Biochemist: The target is a phosphatase, with this sequence: MQAKGILFDLDGTLVNSLPAVERCWLVFADRHKLNHSYVLKTIHGRKAMDNIKLFLPNKPESFIEQEHRWVEQLEAEDIKDIDEISGASHFLRQLSSLNIPWGIVTSGTKKVANSRFSILNVAKPKVFITGEMVINTKPAPDGYLQGANLLGLPTNECIVFEDSKAGIESAFNAQCQIISVNCPNSLDDNCMLNIDSFDELVIKKLNENDFEILKSNI

The starting minibinder is: MKKEKAERIYEKLAKVFPKSKKQIKYLVKQLEKTGEVKSFLRNLKYFSKNNGVDFEEVLKKIEKDL

Folding the sequences together gives this model.
């Protein structure tokens, strides 16, 4: 795959946070007597505020905002058991050493995203888009369109790394190239590659502005 | 917005972006559902830039349906 820049989802893509996300939302489900399976099917790749509005459609906005702050605090605190996705921090340091533009596009809040990104122990990129910065949540393309624009690149020159159906659809709707992470069924339609570890990938800088990503057979 | 307006917008944009009909369909359906014209136009502006199309010419084609 040949491109000029890269945009990463965070949760489930760079950090193994999906169990923590699910734990926090099951606490929310118990608090509001919601069906666990319904909650778990709904939450991934979406803004927490949009999830809360969907689950509590008859509550006033002030109650929704209070519940959002409460969930945000739970998520920000639940980081001890989160590790990077295998090879993620090394891959990000490779991109920086090669002067390849990259950024983050997450549905998470600034507070939660900063907490989880810190696990990688890598310098925060200039392009770091959080849920508060976009109007329409994934699968809408807003975040990836804005991320590519802030990188100064057309979206078809960007590779997106994503782990969720909503995030993959978001990147497709933005006209990005897509590599999926821990999502093998995504190869049917919209993803060029699937990886379980960033160590499966080899980066070849082609010139000042272009690089190639290949899946190794290691 | 009204379904008929959204369908007219889709038909016009699909001619401008013949290789991106699925992405255009998504943007127009989102506009139909939400009525968020500013968000739609911002996304369409970025989309036009990606495809080497003049956004002001695209806007002229659809502005009466917005």
């Amino acid at each position: 795959m040949q491109a000029k820049g890269i945009l990463f989802d965070l949760d489930g893509t760079l950090v193994n946070s999906l169990p923590a996300v699910e734990r926090c939302w099951l606490v929310f489900a118990d608090r509001h007597k919601l069906n666990h399976s319904y909650v778990l099917k709904t939450i991934h790749g979406r803004k927490a505020m949009d999830n809360i509005k969907l689950f509590l459609p008859n509550k006033p906005e002030s109650f929704i905002e209070q519940e959002h702050r409460w969930v945000e605090q739970l998520e920000a605190e639940d980081i001890k058991d989160i590790d990077e996705i295998s090879g993620a921090s090394h891959f990000l340091r490779q991109l920086s050493s090669l002067n390849i533009p990259w950024g983050i596009v997450t549905s998470g809040t600034k507070k939660v995203a900063n907490s989880r990104f810190s696990i990688l122990n890598v310098a925060k990129p200039k392009v770091f888009i959080t849920g508060e910065m976009v109007i329409n949540t994934k699968p809408a393309p807003d975040g990836y369109l804005q991320g590519a624009n802030l990188l100064g690149l057309p979206t078809n020159e960007c590779i997106v790394f994503e782990d969720s159906k909503a995030g993959i659809e978001s990147a497709f709707n933005a006209q990005c190239q897509i590599i999926s992470v821990n999502c093998p069924n995504s190869l049917d339609d919209n993803c060029m590659l699937n990886i379980d570890s960033f160590d499966e990938l080899v980066i070849k800088k082609l010139n000042e502005n272009d690089f190639e990503i290949l899946k190794s057979n290691i | 917005m009204k379904k008929e307006k959204a369908e007219r917008i889709y038909e016009k944009l699909a001619k401008v972006f013949p290789k991106s009909k699925k992405q255009i369909k998504y943007l127009v359906k989102q506009l139909e559902k939400t009525g968020e014209v500013k968000s739609f136009l911002r996304n369409l502006k970025y989309f036009s830039k990606n495809n080497g199309v003049d956004f002001e010419e695209v806007l002229k084609k659809i502005e009466k349906d917005l």

Structural biologist: All the structures and binding outcomes here are computed predictions, and none has been measured.

Biochemist: What does Asn50His do to the binder?

Structural biologist: Asn50, on helix 3, rests against the target's Pro154 and Thr155 and hydrogen-bonds to Thr155, including its backbone. The substitution brings a large predicted loss, with no reliable binding arrangement. A bulkier ring probably cannot reproduce the small amide's fit.

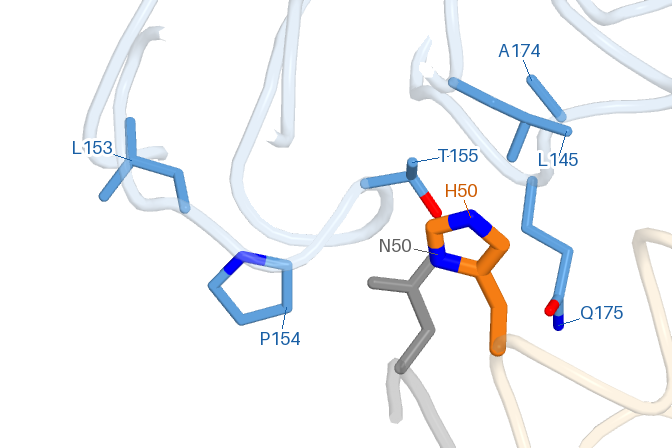
Asn50His near the target's Pro154 and Thr155, with the old side chain gray, the new one orange and target residues blue. Each close-up shows one of several predicted models, with close polar atoms joined by dashes; the text follows the consensus of the predictions, so the two can differ.

Biochemist: And Ser20Asp, in a binder loop?

Structural biologist: Ser20 hydrogen-bonds to the target's Gln175. The mutant is predicted to bind more weakly. Aspartate still makes that bond, so the contacts don't explain the loss.

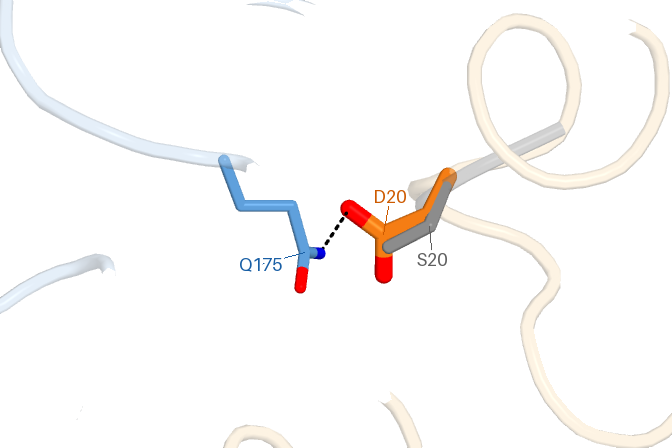
Ser20Asp beside the target's Gln175.

Biochemist: How about Tyr46His on helix 3?

Structural biologist: Tyr46 lies against the target's Leu145 and Asn149. Histidine gives a predicted loss, and the complex cannot be modelled with confidence. The smaller, more polar ring may be a poorer cover for that leucine.

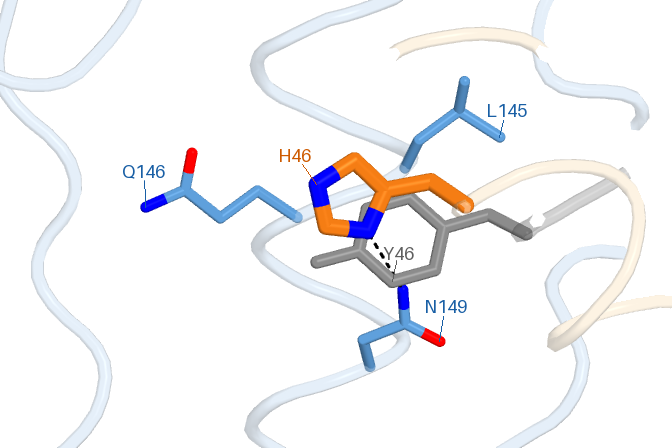
Tyr46His with the target's Leu145, Gln146 and Asn149.

Biochemist: Asn43Gln lengthens a side chain on the same helix. What follows?

Structural biologist: Asn43 hydrogen-bonds to the target's Asp142 and touches its Leu145. Predicted binding is much weaker, and no dependable placement emerges. The extra methylene may push the amide beyond where it can pair with Asp142.

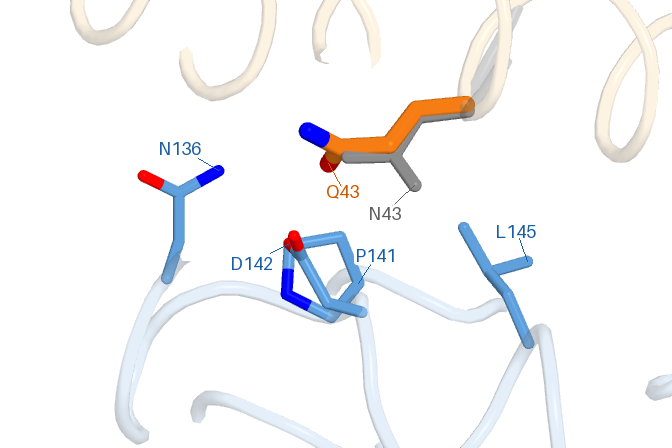
Asn43Gln laid onto the earlier design's pose, near the target's Asp142 and Leu145.

Biochemist: What about Tyr26Arg, on helix 2?

Structural biologist: Tyr26 covers the target's Pro139, Ala140, Pro141 and Asn173, and hydrogen-bonds to the Ala140 backbone. This is a large predicted loss, leaving the binder's position uncertain. Proline rings pack well against aromatic faces, and a flexible, charged arginine is probably a poor replacement.

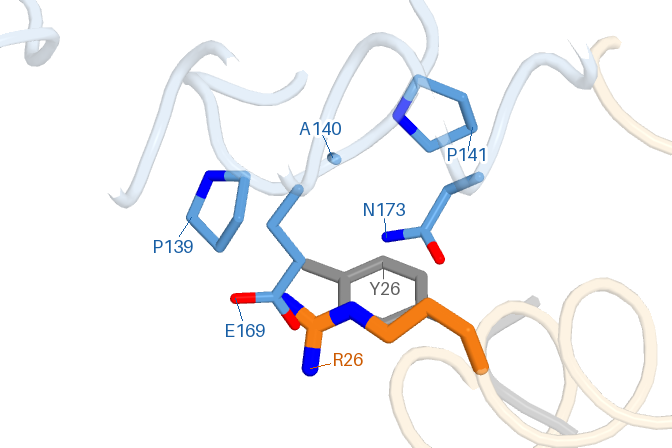
Tyr26Arg with the target's Pro139, Ala140, Pro141 and Asn173.

Biochemist: Suppose the binder takes Gln30Leu/Asn50Gln/Asn51Gln.

Structural biologist: Gln30, on helix 2, only grazes the target's Asn136. On helix 3, Asn50 holds the target's Pro154 and Thr155, and Asn51 hydrogen-bonds to its Gln175. The mutant is predicted to bind far more weakly, without a credible docked structure. Longer amides could misplace the hydrogen bonds, but the substitutions cannot be judged separately.

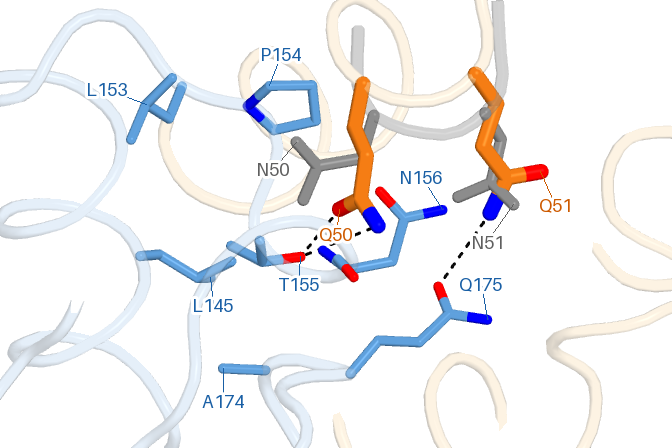
Asn50Gln and Asn51Gln near the target's Pro154, Thr155 and Gln175.

Biochemist: How does Ser20Ala/Glu36Gln/Tyr46Leu fare?

Structural biologist: Ser20 has its bond to the target's Gln175, Glu36 sits in a loop without lasting target contact, and Tyr46 meets the target's Leu145 and Asn149. Together they give a predicted gain, and this mutant becomes the incumbent.

Leu46 keeps tyrosine's partners and adds the target's Gln146. Ala20 gives up the hydrogen bond and just brushes Gln175, while Gln36 skims the target's Ile135 and Asn136. Leucine against leucine is a plausible source of the gain, though no substitution is isolated.

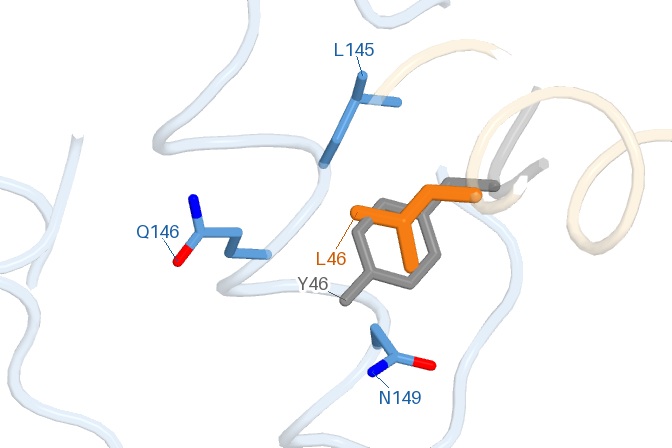
Tyr46Leu with the target's Leu145, Gln146 and Asn149.

Biochemist: On that background, what of Tyr26Leu/Leu46Ile/Asn50His?

Structural biologist: Tyr26 covers the target's Pro139 to Pro141 stretch, Leu46 meets its Leu145, Gln146 and Asn149, and Asn50 rests on its Pro154 and Thr155. The predicted loss is large, and no trustworthy complex forms in the model. Asn50His was already damaging alone, so this says little about the other substitutions.

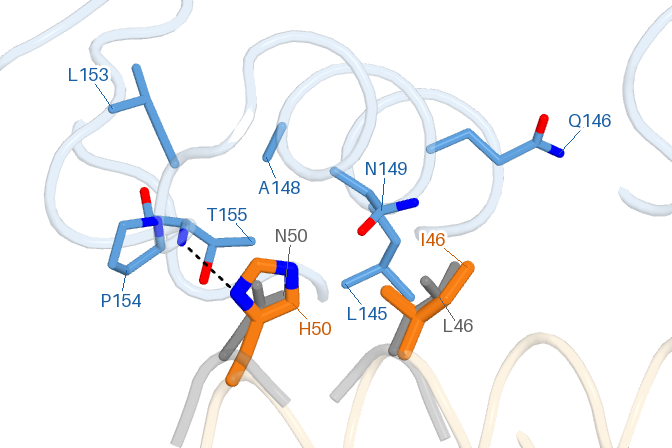
Leu46Ile and Asn50His near the target's Leu145, Asn149, Pro154 and Thr155.

Biochemist: And Tyr26Ile/Arg42Leu/Asn51Thr?

Structural biologist: Tyr26 sits on the target's prolines, Arg42 on helix 3 makes glancing contact with its Ile135 and Gln146, and Asn51 bonds to its Gln175. Binding is predicted to be much weaker, with the docking unresolved. Losing the aromatic ring is a reasonable suspect, but the other substitutions may contribute.

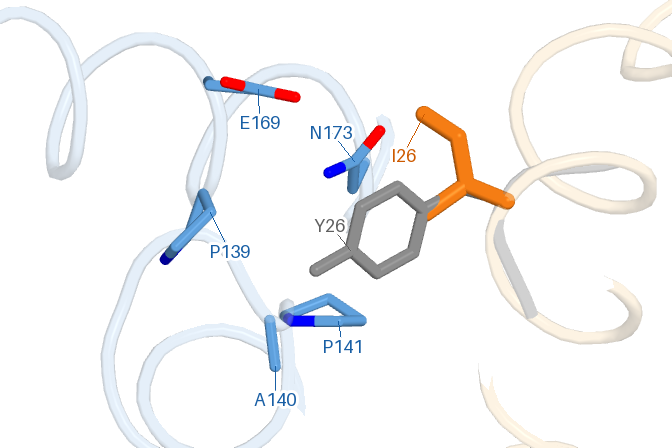
Tyr26Ile laid onto the earlier design's pose, by the target's Pro139, Ala140 and Pro141.

Biochemist: Arg42Glu reverses a charge on the binder. What happens?

Structural biologist: Arg42 has only that light contact with the target's Ile135 and Gln146. The mutant is predicted to bind more tightly and takes over as the incumbent. Glu42 merely brushes Ile135, so direct contacts don't account for the gain. An acid might ease charge repulsion within this lysine-rich binder, but that is conjecture.

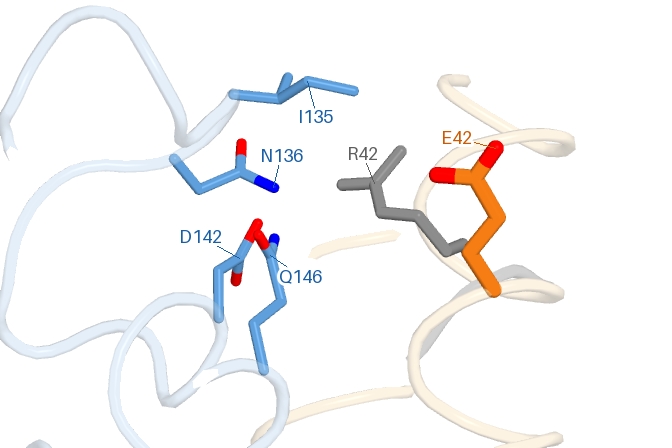
Arg42Glu near the target's Ile135, Asn136, Asp142 and Gln146.

Biochemist: What does Tyr26Trp do?

Structural biologist: Tyr26 packs against the target's Pro139, Ala140, Pro141 and Asn173, with its bond to the Ala140 backbone. The result is a predicted loss. Tryptophan keeps the packing partners but bonds to the target's Glu169 instead, and the binder's Gln30 loses the packing it has against the target's Asn136 in the incumbent. An aromatic ring seems to preserve the docking, while tyrosine's size and hydroxyl fit better.

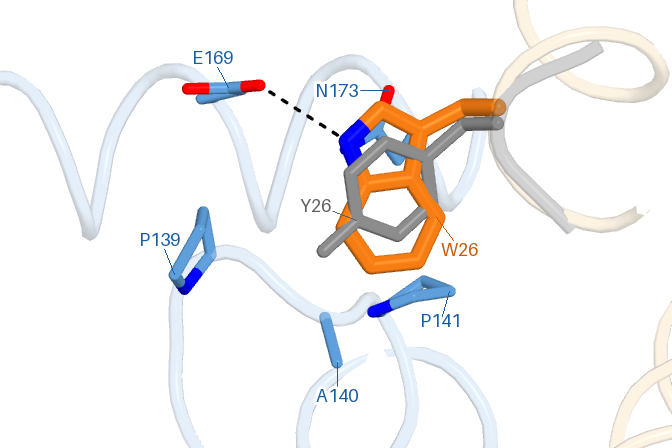
Tyr26Trp with the target's Pro139, Ala140, Pro141, Glu169 and Asn173.

Biochemist: Take Lys22Leu/Asn43Met/Leu46Gln.

Structural biologist: Lys22, on helix 2, leans on the target's Phe172. Asn43 bonds to the target's Asp142, and both it and Leu46 touch its Leu145. The combination is predicted to bind far more weakly and yields no convincing arrangement. Methionine cannot replace the bond to Asp142, and glutamine brings polarity to Leu145, but their shares of the loss are unknown.

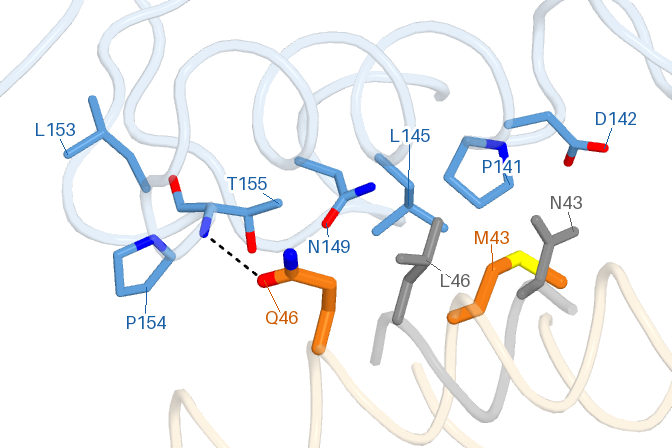
Asn43Met and Leu46Gln near the target's Asp142, Leu145 and Asn149.

Biochemist: How about Asn51Glu?

Structural biologist: Asn51 hydrogen-bonds to the target's Gln175. Glutamate gives a predicted loss. It retains the bond, and the binder's Asn50 even gains one to Gln175, so the contacts offer no explanation. As with Asp20, a charge near this residue may be costly to shield from water.

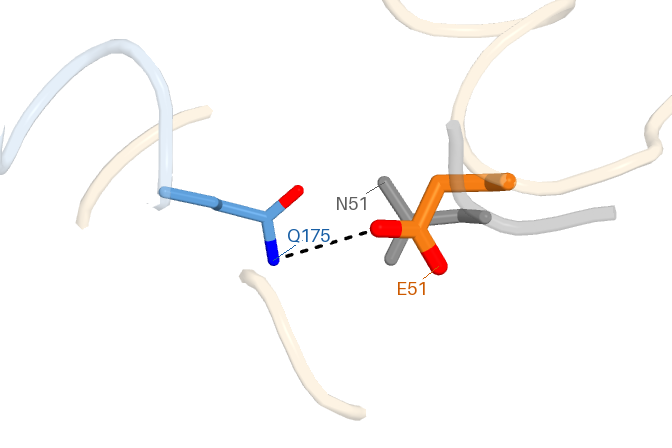
Asn51Glu beside the target's Gln175.

Biochemist: What comes of Phe47Val on helix 3?

Structural biologist: Phe47 presses against the target's Gln175. The predicted loss is large, and the binder has no well-defined placement. Valine is probably too short to fill the space, and its branching near the backbone is unfavorable in helices.

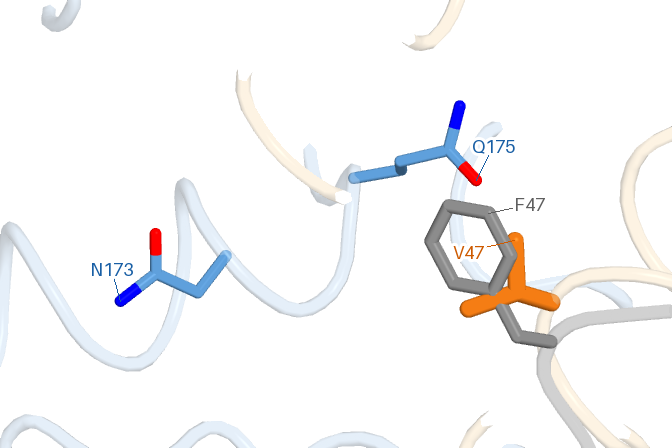
Phe47Val with the target's Asn173 and Gln175.

Biochemist: And Phe47Met?

Structural biologist: Replacing the same ring against the target's Gln175, it gives a predicted gain and becomes the incumbent. Met47 reaches the target's Leu145 as well as Gln175, and the binder's Ala20 now sits firmly against Gln175. A long, flexible, nonpolar chain seems to span this space better than a rigid ring or a short branch.

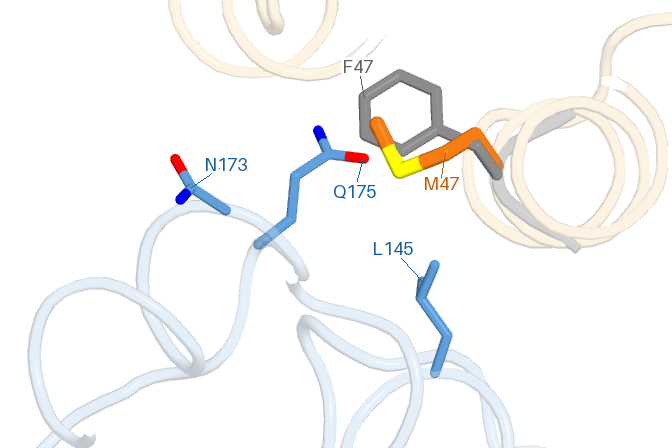
Phe47Met with the target's Leu145, Asn173 and Gln175.

Biochemist: What does Leu46Gln do alone?

Structural biologist: Leu46 lies across the target's Leu145, Gln146 and Asn149. This mutant is predicted to bind much more weakly. Gln46 keeps only Leu145, while the binder's Met47 loses that residue and its Ser39 stops packing against the target's Ile135. Together with Tyr46His, this suggests that nonpolar bulk here helps seat helix 3.

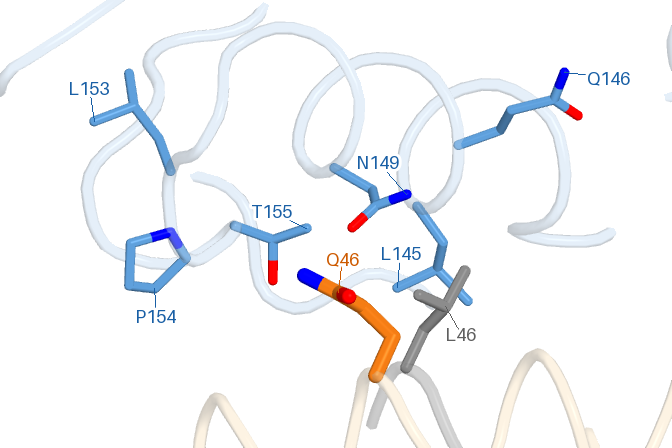
Leu46Gln with the target's Leu145, Gln146 and Asn149.

Biochemist: How does Ala20Met fare in the loop?

Structural biologist: Ala20 nestles against the target's Gln175. Methionine brings a large predicted loss. It touches Gln175 too, but the binder's Met47 no longer does. The longer chain probably crowds its neighbor away, so a small residue appears to suit position 20.

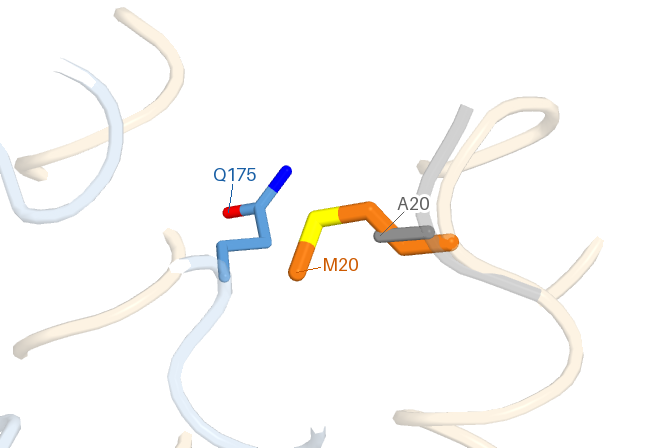
Ala20Met beside the target's Gln175.

Biochemist: And Tyr26Leu by itself?

Structural biologist: Tyr26 still covers the target's Pro139, Ala140, Pro141 and Asn173 and bonds to the Ala140 backbone. Predicted binding falls sharply, and the model finds no secure placement. Hydrophobicity alone seems insufficient, since leucine offers neither the flat ring nor the hydroxyl.

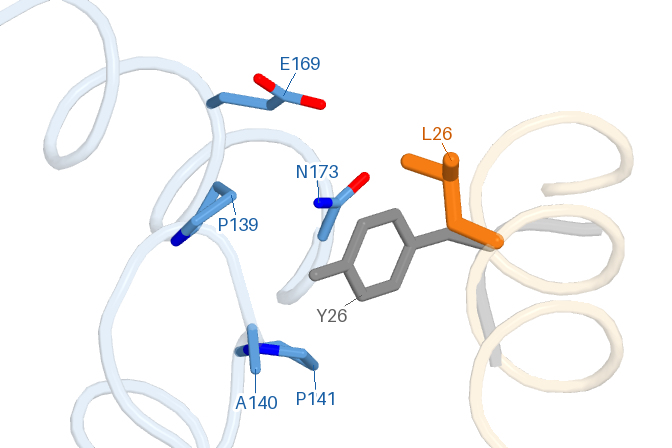
Tyr26Leu laid onto the earlier design's pose, near the target's Pro139, Ala140, Pro141 and Asn173.

Biochemist: Which design comes out best overall?

Structural biologist: The one carrying Ser20Ala/Glu36Gln/Arg42Glu/Tyr46Leu/Phe47Met. It is predicted to bind far more tightly than the starting design, with a confidently modelled interface. Its sequence is: MKKEKAERIYEKLAKVFPKAKKQIKYLVKQLEKTGQVKSFLENLKLMSKNNGVDFEEVLKKIEKDL

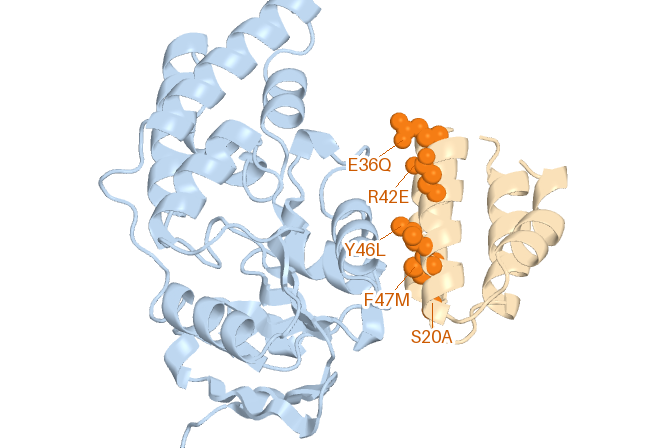
The whole final complex, with the target pale blue, the binder pale orange and side chains that differ from the start as orange spheres.

Biochemist: So what does this target want from a binder?

Structural biologist: On helix 2, the predictions favor tyrosine at binder position 26, covering the target's Pro139 and Pro141 and bonding to the Ala140 backbone. Lys22, Gln23 and Leu27 support it against the target's Phe172, Asn173 and Pro141, though none is varied alone.

On helix 3, they favor nonpolar side chains around the target's Leu145, with leucine at 46 and methionine at 47. Around these belong short, neutral amides: Asn43 for the target's Asp142, Asn50 for its Thr155 and Asn51 for its Gln175. The binder's Ser39 and Lys49 add modelled hydrogen bonds to the target's Asn136 and Asn149. Loop position 20 does best small and uncharged, and glutamate is preferred to arginine at the peripheral position 42.

The predictions argue against replacing Tyr26, enlarging the asparagines, putting histidine or glutamine at 46, shortening 47 to valine, adding bulk at 20, or placing acids beside the target's Gln175.